Substitutions in a minibinder against a 4'-phosphopantetheinyl transferase domain-containing protein

The target is a 4'-phosphopantetheinyl transferase domain-containing protein from a Gemmatimonadota bacterium.

Target sequence: MVTGSRRGRPYLPVGTLSISTSWSASCIRTIRGCAAPGISLGRSSIGSSAWRRNILLVGNDVVDLHDPESRPGALHPRFDVRVFTPDELEALSASASAHPLRWTLWAAKESAYKVAKKLDPTVRFLPRDFVVGQIAEGRALVMHATGPFDVRLYRTDRWVSAVATLTVAHPSRTRGPFNAGRVGAGLINTAVERLATHGADPGRTVREFARAALASRMNVPPWQVRIAADRGIPVAFWRDRRLPVDLSLSHHGRFVAWAASEALATEPAA

Starting binder sequence: MARIASFSLRQDDAGRTVLTVTLEDDDDDDDDRRRYTFVWDGGTLTVEPDDGAPLSDRVLDEVRSLVRAL

Computed backbone of the complex, before any changes:
């Protein structure tokens, strides 16, 4: 079953690989799936369903393409068949750039899983259950039983960062704030930062970057913003008030990454 | 050769997407990291401020790839 060696565990779920464990300090605990929409209703008891969807759920994952763990020679021989569907394996086999493609597909799956876990805390990371569609122009859909996820993919020659959001299945007849194209594109802030070579704990470092960015966005001093965990989900506060944002944190190798959705500045549903 | 170390993406008050990248050389001891800010309005990508050394074609291609994901 489980061995003492991570490299010697054939057929282990990809979640046992350490590449995406960077978010585990903030996301290990069970996450309530609809908490973010319910949070926006805290200041009003109006019964509009469009109002309950002011905050998109977000998940992220960063992969250092040159970390020793990412190199093809470091992977278990069955890694690809355990992680990827037949169609994904065919895409890898056909790619002139299989190495970055492998980690792009992985990051897409991991980022989508983080959203899925917020929706349904019982979800386990079984990578083949998160099916990555065709990647076009840095975008892909990831299909899963908890819903399709819209994923934005940012890549350099040193890292890949994936940011998943909950895809709106249907535009509201009242033109609610969750029209998929507009909501997914315009209200996500994200960053990838390089760790110092003698750096502090990556989990603490990514929280500090996210805290500073949120404070700057709000035009407040950074010490007034605090990032904590609520059942494994990173949550942001201004002083003692929970901010209407959804936050995801990740680190791998030499990089940390965060993503945040903001409450939509929209008119109420008609 | 300089490479992208850091990246951030935000919206400004006008609804334009602001992408900031920080470059560093292969020597991580270089404290003179250069920062470039790009503004994307949905059709045109501009550099602000426009005062830096020319960017290599490799870096420009990576920036364009980052913008495509928007």
């Amino acid at each position: 079953m489980v061995t003492g060696s991570r490299r010697g565990r054939p057929y282990l779920p990809v979640g046992t690989l350490s590449i995406s464990t960077s978010w585990s300090a903030s996301c290990i605990r069970t996450i309530r799936g609809c908490a973010a929409p319910g949070i926006s209703l805290g200041r009003s008891s109006i019964g509009s369903s469009a109002w309950r969807r002011n905050i998109l759920l977000v998940g992220n994952d960063v992969v250092d393409l040159h970390d020793p763990e990412s190199r093809p020679g470091a992977l278990h021989p069955r890694f690809d068949v355990r992680v990827f569907t037949p169609d994904e394996l065919e895409a890898l086999s056909a790619s002139a750039s299989a190495h970055p493609l492998r980690w792009t597909l992985w990051a897409a799956k991991e980022s989508a899983y983080k959203v899925a876990k917020k929706l349904d805390p019982t979800v386990r990371f079984l990578p083949r259950d998160f099916v990555v569609g065709q990647i076009a122009e840095g975008r892909a859909l990831v299909m899963h039983a908890t819903g399709p996820f819209d994923v934005r993919l940012y890549r350099t020659d040193r890292w890949v960062s994936a940011v998943a959001t909950l895809t709106v299945a249907h535009p509201s007849r009242t033109r609610g704030p969750f029209n998929a194209g507009r909501v997914g594109a315009g209200l996500i802030n994200t960053a990838v930062e390089r760790l110092a070579t003698h750096g502090a704990d990556p989990g603490r470092t990514v929280r500090e970057f996210a805290r500073a960015a949120l404070a700057s966005r709000m035009n407040v001093p950074p010490w007034q913003v605090r990032i904590a965990a609520d059942r494994g989900i990173p949550v942001a506060f201004w002083r003692d008030r929970r901010l209407p944002v959804d936050l995801s944190l990740s680190h791998h190798g030499r990089f940390v990454a965060w993503a945040a959705s903001e409450a939509l500045a929209t008119e109420p549903a008609a | 050769m300089a490479r992208i170390a850091s990246f951030s993406l935000r919206q400004d008050d006008a609804g334009r997407t602001v992408l900031t990248v920080t470059l560093e050389d292969d020597d991580d001891d270089d404290d003179d990291r250069r920062r470039y800010t790009f503004v994307w309005d949905g059709g045109t990508l501009t550099v602000e401020p426009d005062d830096g050394a020319p960017l290599s074609d490799r870096v420009l291609d990576e920036v364009r790839s980052l913008v495509r994901a928007l």

All structures and outcomes here are computed predictions of how the two chains meet, not measurements.

1. What does S6A do in the binder's first strand? Predicted affinity is about the same, so the starting design remains the template, the running best from which each mutant is made. Serine hydrogen-bonds to the target's E193 and rests against it, while alanine keeps only the packing. Elsewhere, binder D30 gains a salt bridge to target R194. The hydroxyl seems dispensable, perhaps because water serves the glutamate equally well.

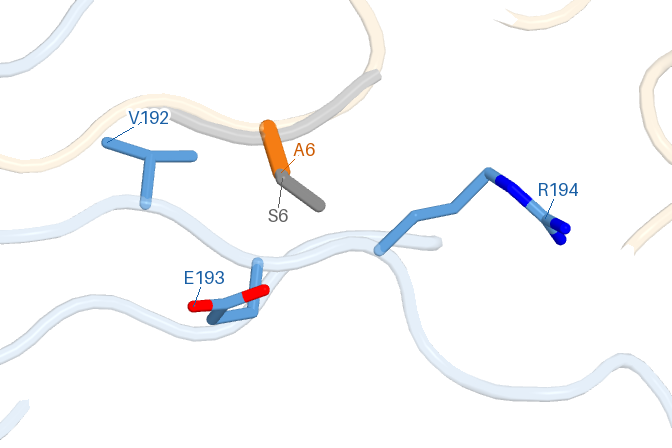
S6A near the target's V192, E193 and R194, with the old side chain gray, the new one orange and target residues blue. Dashes in these pictures mark polar contacts in a single prediction; only those that persist from model to model count as bonds in the text.

2. How does A5I+L9I fare, further along either side of that position? Predicted affinity hardly moves, and the template stays. I5 lies against the target's R194 as alanine does. I9, like leucine, touches the target's Y154 and T190 and shares a backbone hydrogen bond with T190. The branched side chains find no new partners, and binder E24 loses its salt bridge to target R158.

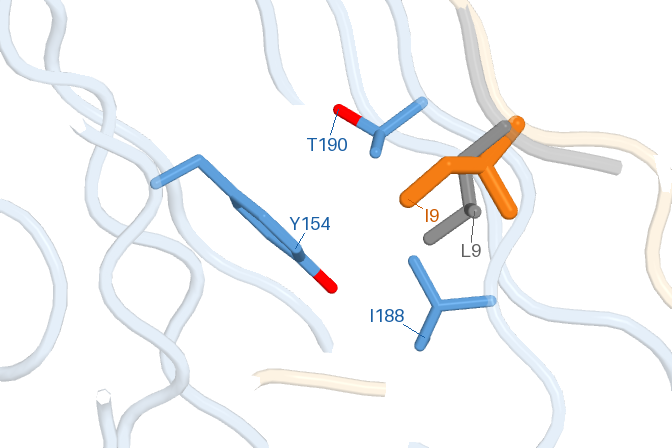
L9I with the target's Y154, I188 and T190.

3. What happens with S6A+F7M? Predicted affinity is higher, and this mutant becomes the template. A6 again gives up the hydrogen bond to target E193. M7 retains phenylalanine's packing with the target's Y154, W159 and V192, and the backbone bond to V192, but leaves T190 and A191. Binder Q11 also loses its backbone bond to target R217. Since S6A alone is neutral, methionine is the likely source of the gain. Its flexible chain may fit this hydrophobic patch better than a rigid ring, despite touching less of it.

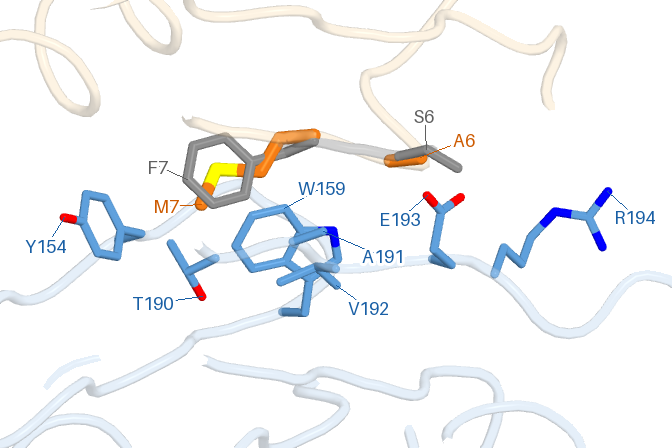
S6A+F7M with the target's Y154, W159 and T190 through R194.

4. Does R3D+A6S+L9I make a difference? Predicted affinity stays level, and none of these is kept. Reversing the charge at binder position 3 trades a salt bridge with the target's D157 for one with R158, while leaving the new aspartate near the like charge of D157. This target loop thus offers a partner for either sign. S6 recovers its bond to target E193, I9 keeps leucine's contacts, and the binder shifts on the target.

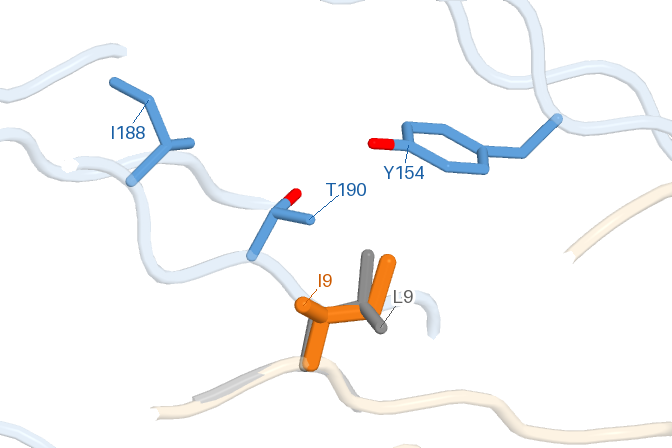
L9I with the target's Y154, I188 and T190, the old binder laid onto the new pose.

5. What about A6V+L70P, in the first strand and at the binder's tail? There is no real change in predicted affinity, so the template holds. V6 spreads beyond the target's E193 to V192 and R194. P70 touches target Y154, and its backbone bonds to R139 in place of R152. The binder moves, however, and its A5 and E24 stop packing against target R194, while L9 leaves T190. Gains and losses may simply cancel.

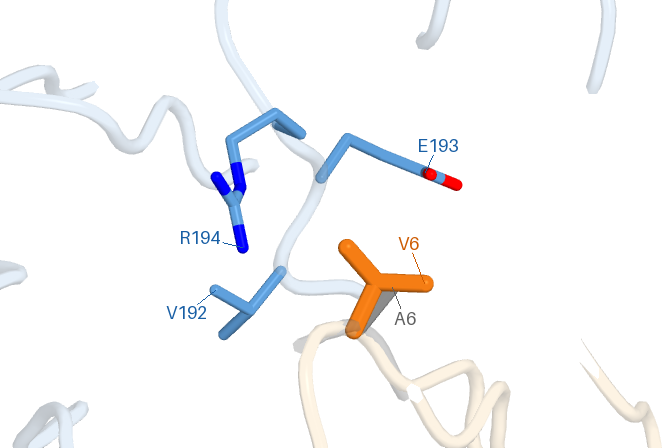
A6V with the target's V192, E193 and R194.

6. What follows from E62S in the binder's helix? Predicted affinity is much lower, and glutamate stays. E62 lies against the target's T156 and hydrogen-bonds to the backbone of D157, whereas serine only grazes R155. The binder shifts, losing backbone bonds from its A5 to target W159 and from L70 to R152. Although E62 sits near the negative charge of D157, its reach and hydrogen bond apparently matter more, probably by holding the helix in place.

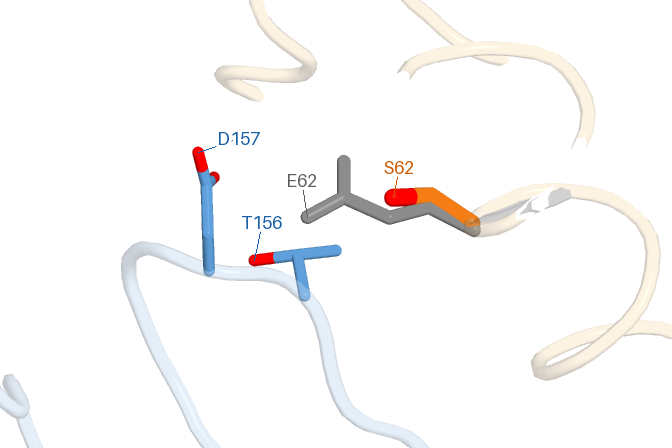
E62S with the target's T156 and D157.

7. And L9I on its own? This raises predicted affinity, and I9 joins A6 and M7 in the template. Both side chains meet the target's Y154 and T190, with the same backbone bond to T190, so the contacts do not explain the gain. Isoleucine's branching near the backbone generally suits a strand, but any such benefit must depend on context, since mutants 2 and 4 carry it without improvement.

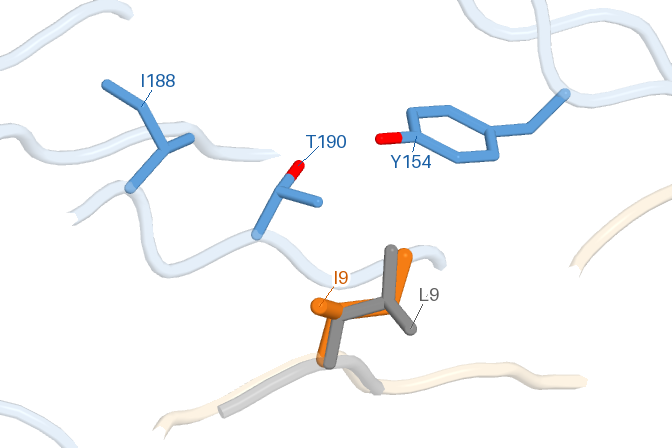
L9I beside the target's Y154, I188 and T190.

8. Does M1D matter, at the start of the binder chain? Predicted affinity is essentially unchanged, and M1 remains. Neither residue makes a lasting contact with the target, so the added negative charge presumably has nothing to act on.

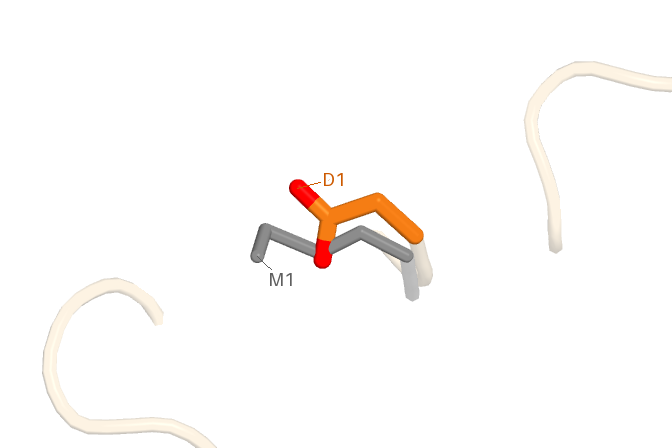
M1D, with no target residue close enough to be drawn.

9. How does the binder respond to R3S? Predicted affinity is much as before, and the template keeps R3. Arginine forms a salt bridge with the target's D157 and rests on R158. Serine instead hydrogen-bonds to R158, as does the backbone of binder E24. The original salt bridge appears replaceable by other polar contacts.

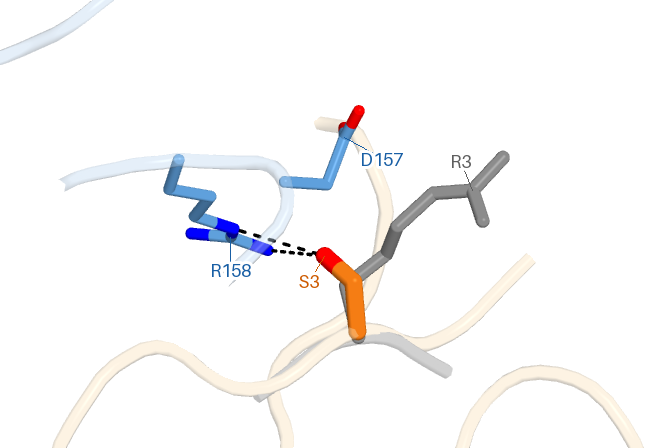
R3S with the target's D157 and R158.

10. What comes of S8H+D13A+D51R? The mutant matches the template in predicted affinity and is set aside. Histidine keeps serine's contact with the target's A191 and extends to W258, a plausible partner for its ring. Binder loop positions 13 and 51 have no stable target contact before or after. The binder settles differently and its R58 loses a salt bridge to target D157, which may offset the added packing.

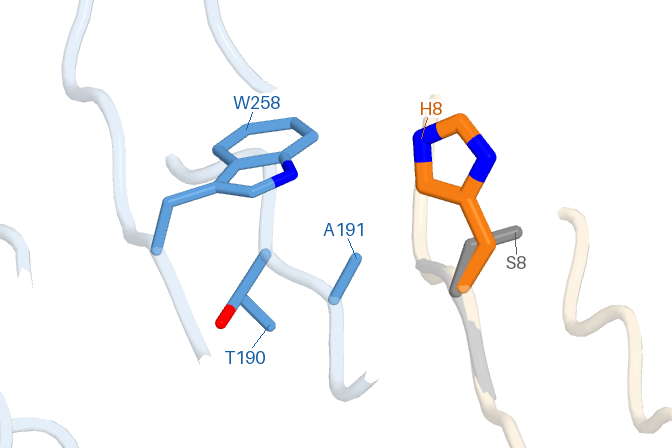
S8H with the target's T190, A191 and W258.

11. What is the effect of I4V+A69R, in the first strand and the helix? Predicted affinity falls sharply, and neither is carried forward. V4 still touches the target's T156. R69 keeps alanine's contacts with target G138 and Y154 and adds a hydrogen bond to the backbone of L153. Binder M7 picks up packing with target V192, but D30 loses its salt bridge to R194 and binder R68 leaves target E137. A bulky cation may crowd the end of the helix, or valine may fill its space less well. This mutant cannot separate the two.

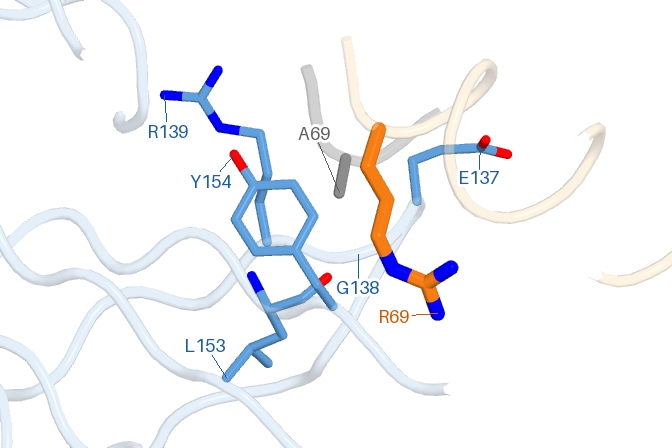
A69R with the target's E137, G138, R139, L153 and Y154.

12. Where does Q11K leave the design? It leaves predicted affinity about level, and Q11 stays. This glutamine in the first strand only brushes the target's I188, N189 and R217, while lysine lies against G186. Exchanging such peripheral contacts seems to count for little.

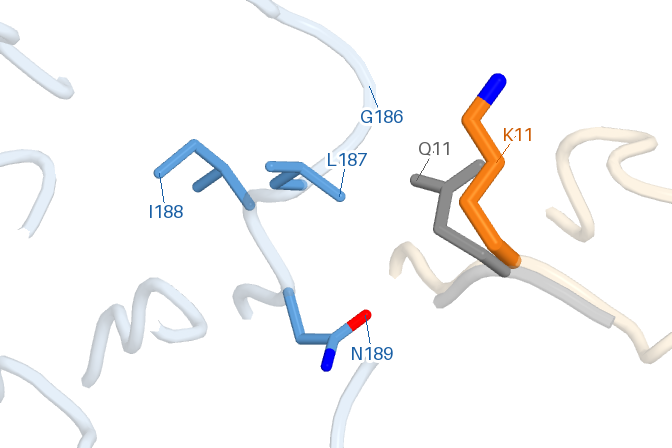
Q11K with the target's G186, L187, I188 and N189.

13. How does I9L+L70I compare? Predicted affinity is similar, so the template is unchanged. L9 keeps isoleucine's contacts with the target's Y154 and T190. The backbone of I70 still bonds to target R152 and now also to R139. That bond could compensate for undoing L9I, though neither substitution is made alone here.

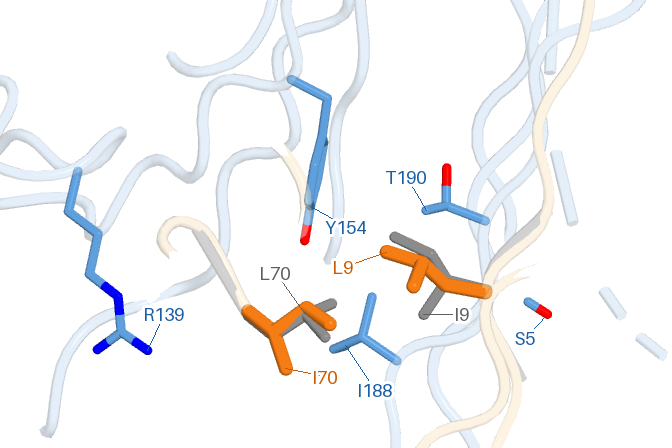
I9L+L70I with the target's S5, R139, Y154, I188 and T190.

14. What does S8H+R10Y+L70A bring? Predicted affinity is higher, and all three enter the template. H8 adds to serine's contact with the target's A191 by reaching W258 and hydrogen-bonding to N189. Where R10 only skims target N189, Y10 packs against it and R217, plausibly because an aromatic ring suits an arginine neighbor better than another positive charge does. The backbone of A70 bonds to target R139 as well as R152. Elsewhere, binder M7 packs with target V192, Q11 regains its backbone bond to R217 and D27 forms a salt bridge with R254, while I9 loses its packing on T190. No substitution can be credited individually.

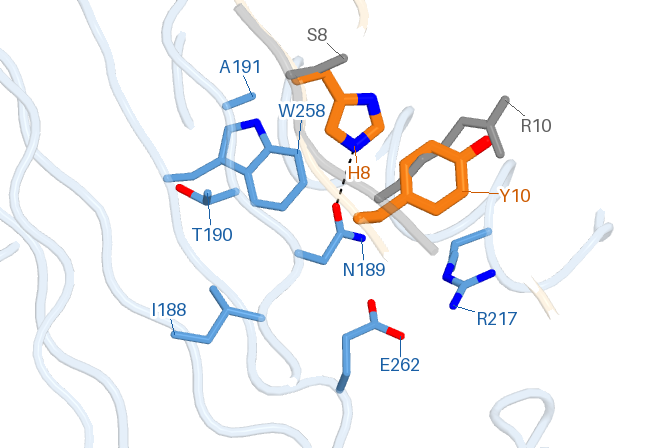
S8H+R10Y with the target's N189, A191, R217 and W258 among the surrounding residues.

15. What results from R3S+A5I+Q11R, all in the first strand? Predicted affinity holds steady, and the template stands. S3 rests on the target's R158 without the salt bridge to D157. I5 packs against target R194 and bonds backbone to backbone with it, while the backbone bond to W159 passes from binder position 5 to I4. R11 keeps glutamine's contacts with target L187 and R217. Against these, binder M7 loses packing with target V192, Y10 leaves R217, and E24 loses its salt bridge to R158. The contacts are rearranged with no evident net benefit.

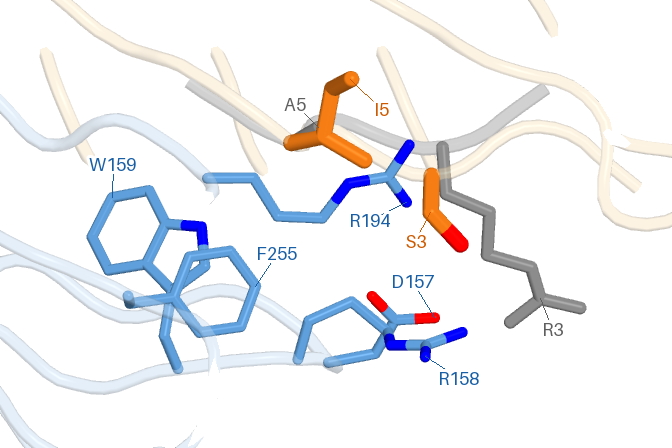
R3S+A5I with the target's D157, R158, W159, R194 and F255.

The best design overall is mutant 14, carrying S6A+F7M+S8H+L9I+R10Y+L70A. Its interface is confidently modelled, and its predicted affinity is far higher than that of the starting design.

Final binder sequence: MARIAAMHIYQDDAGRTVLTVTLEDDDDDDDDRRRYTFVWDGGTLTVEPDDGAPLSDRVLDEVRSLVRAA

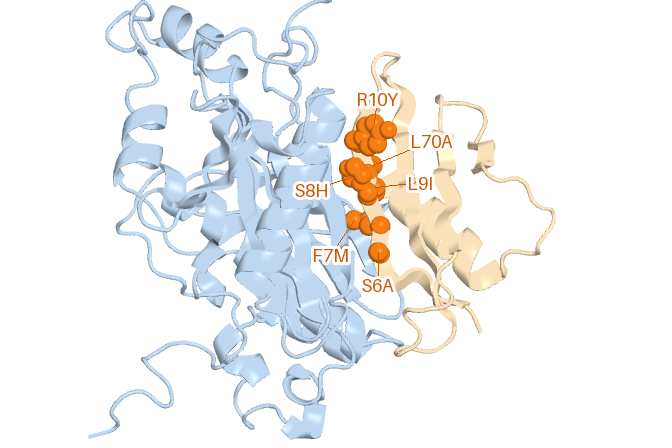
The whole final complex, with the target pale blue, the binder pale orange and the side chains that differ from the start as orange spheres.

What, then, does this target want? The predictions favor a binder strand that pairs through the backbone of positions 7 and 9 with the target's V192 and T190. Position 7 does best with flexible, hydrophobic methionine against target Y154, W159 and V192. Position 9 suits an aliphatic residue beside Y154, with isoleucine ahead in one setting. Rings at binder positions 8 and 10, reaching target W258, N189 and R217, are favored as a set with A70.

In the binder's helix, the predictions favor glutamate at 62, long enough to reach the backbone of target D157, with L66 and A69 against Y154. The tail's backbone meets target R139 and R152, and acidic binder residues 24, 27 and 30 complement target R158, R194 and R254. Binder positions 1, 3, 5, 6 and 11 appear tolerant of the substitutions tried. The changes to avoid are shortening E62 to serine and combining I4V with A69R, both of which greatly lower predicted affinity.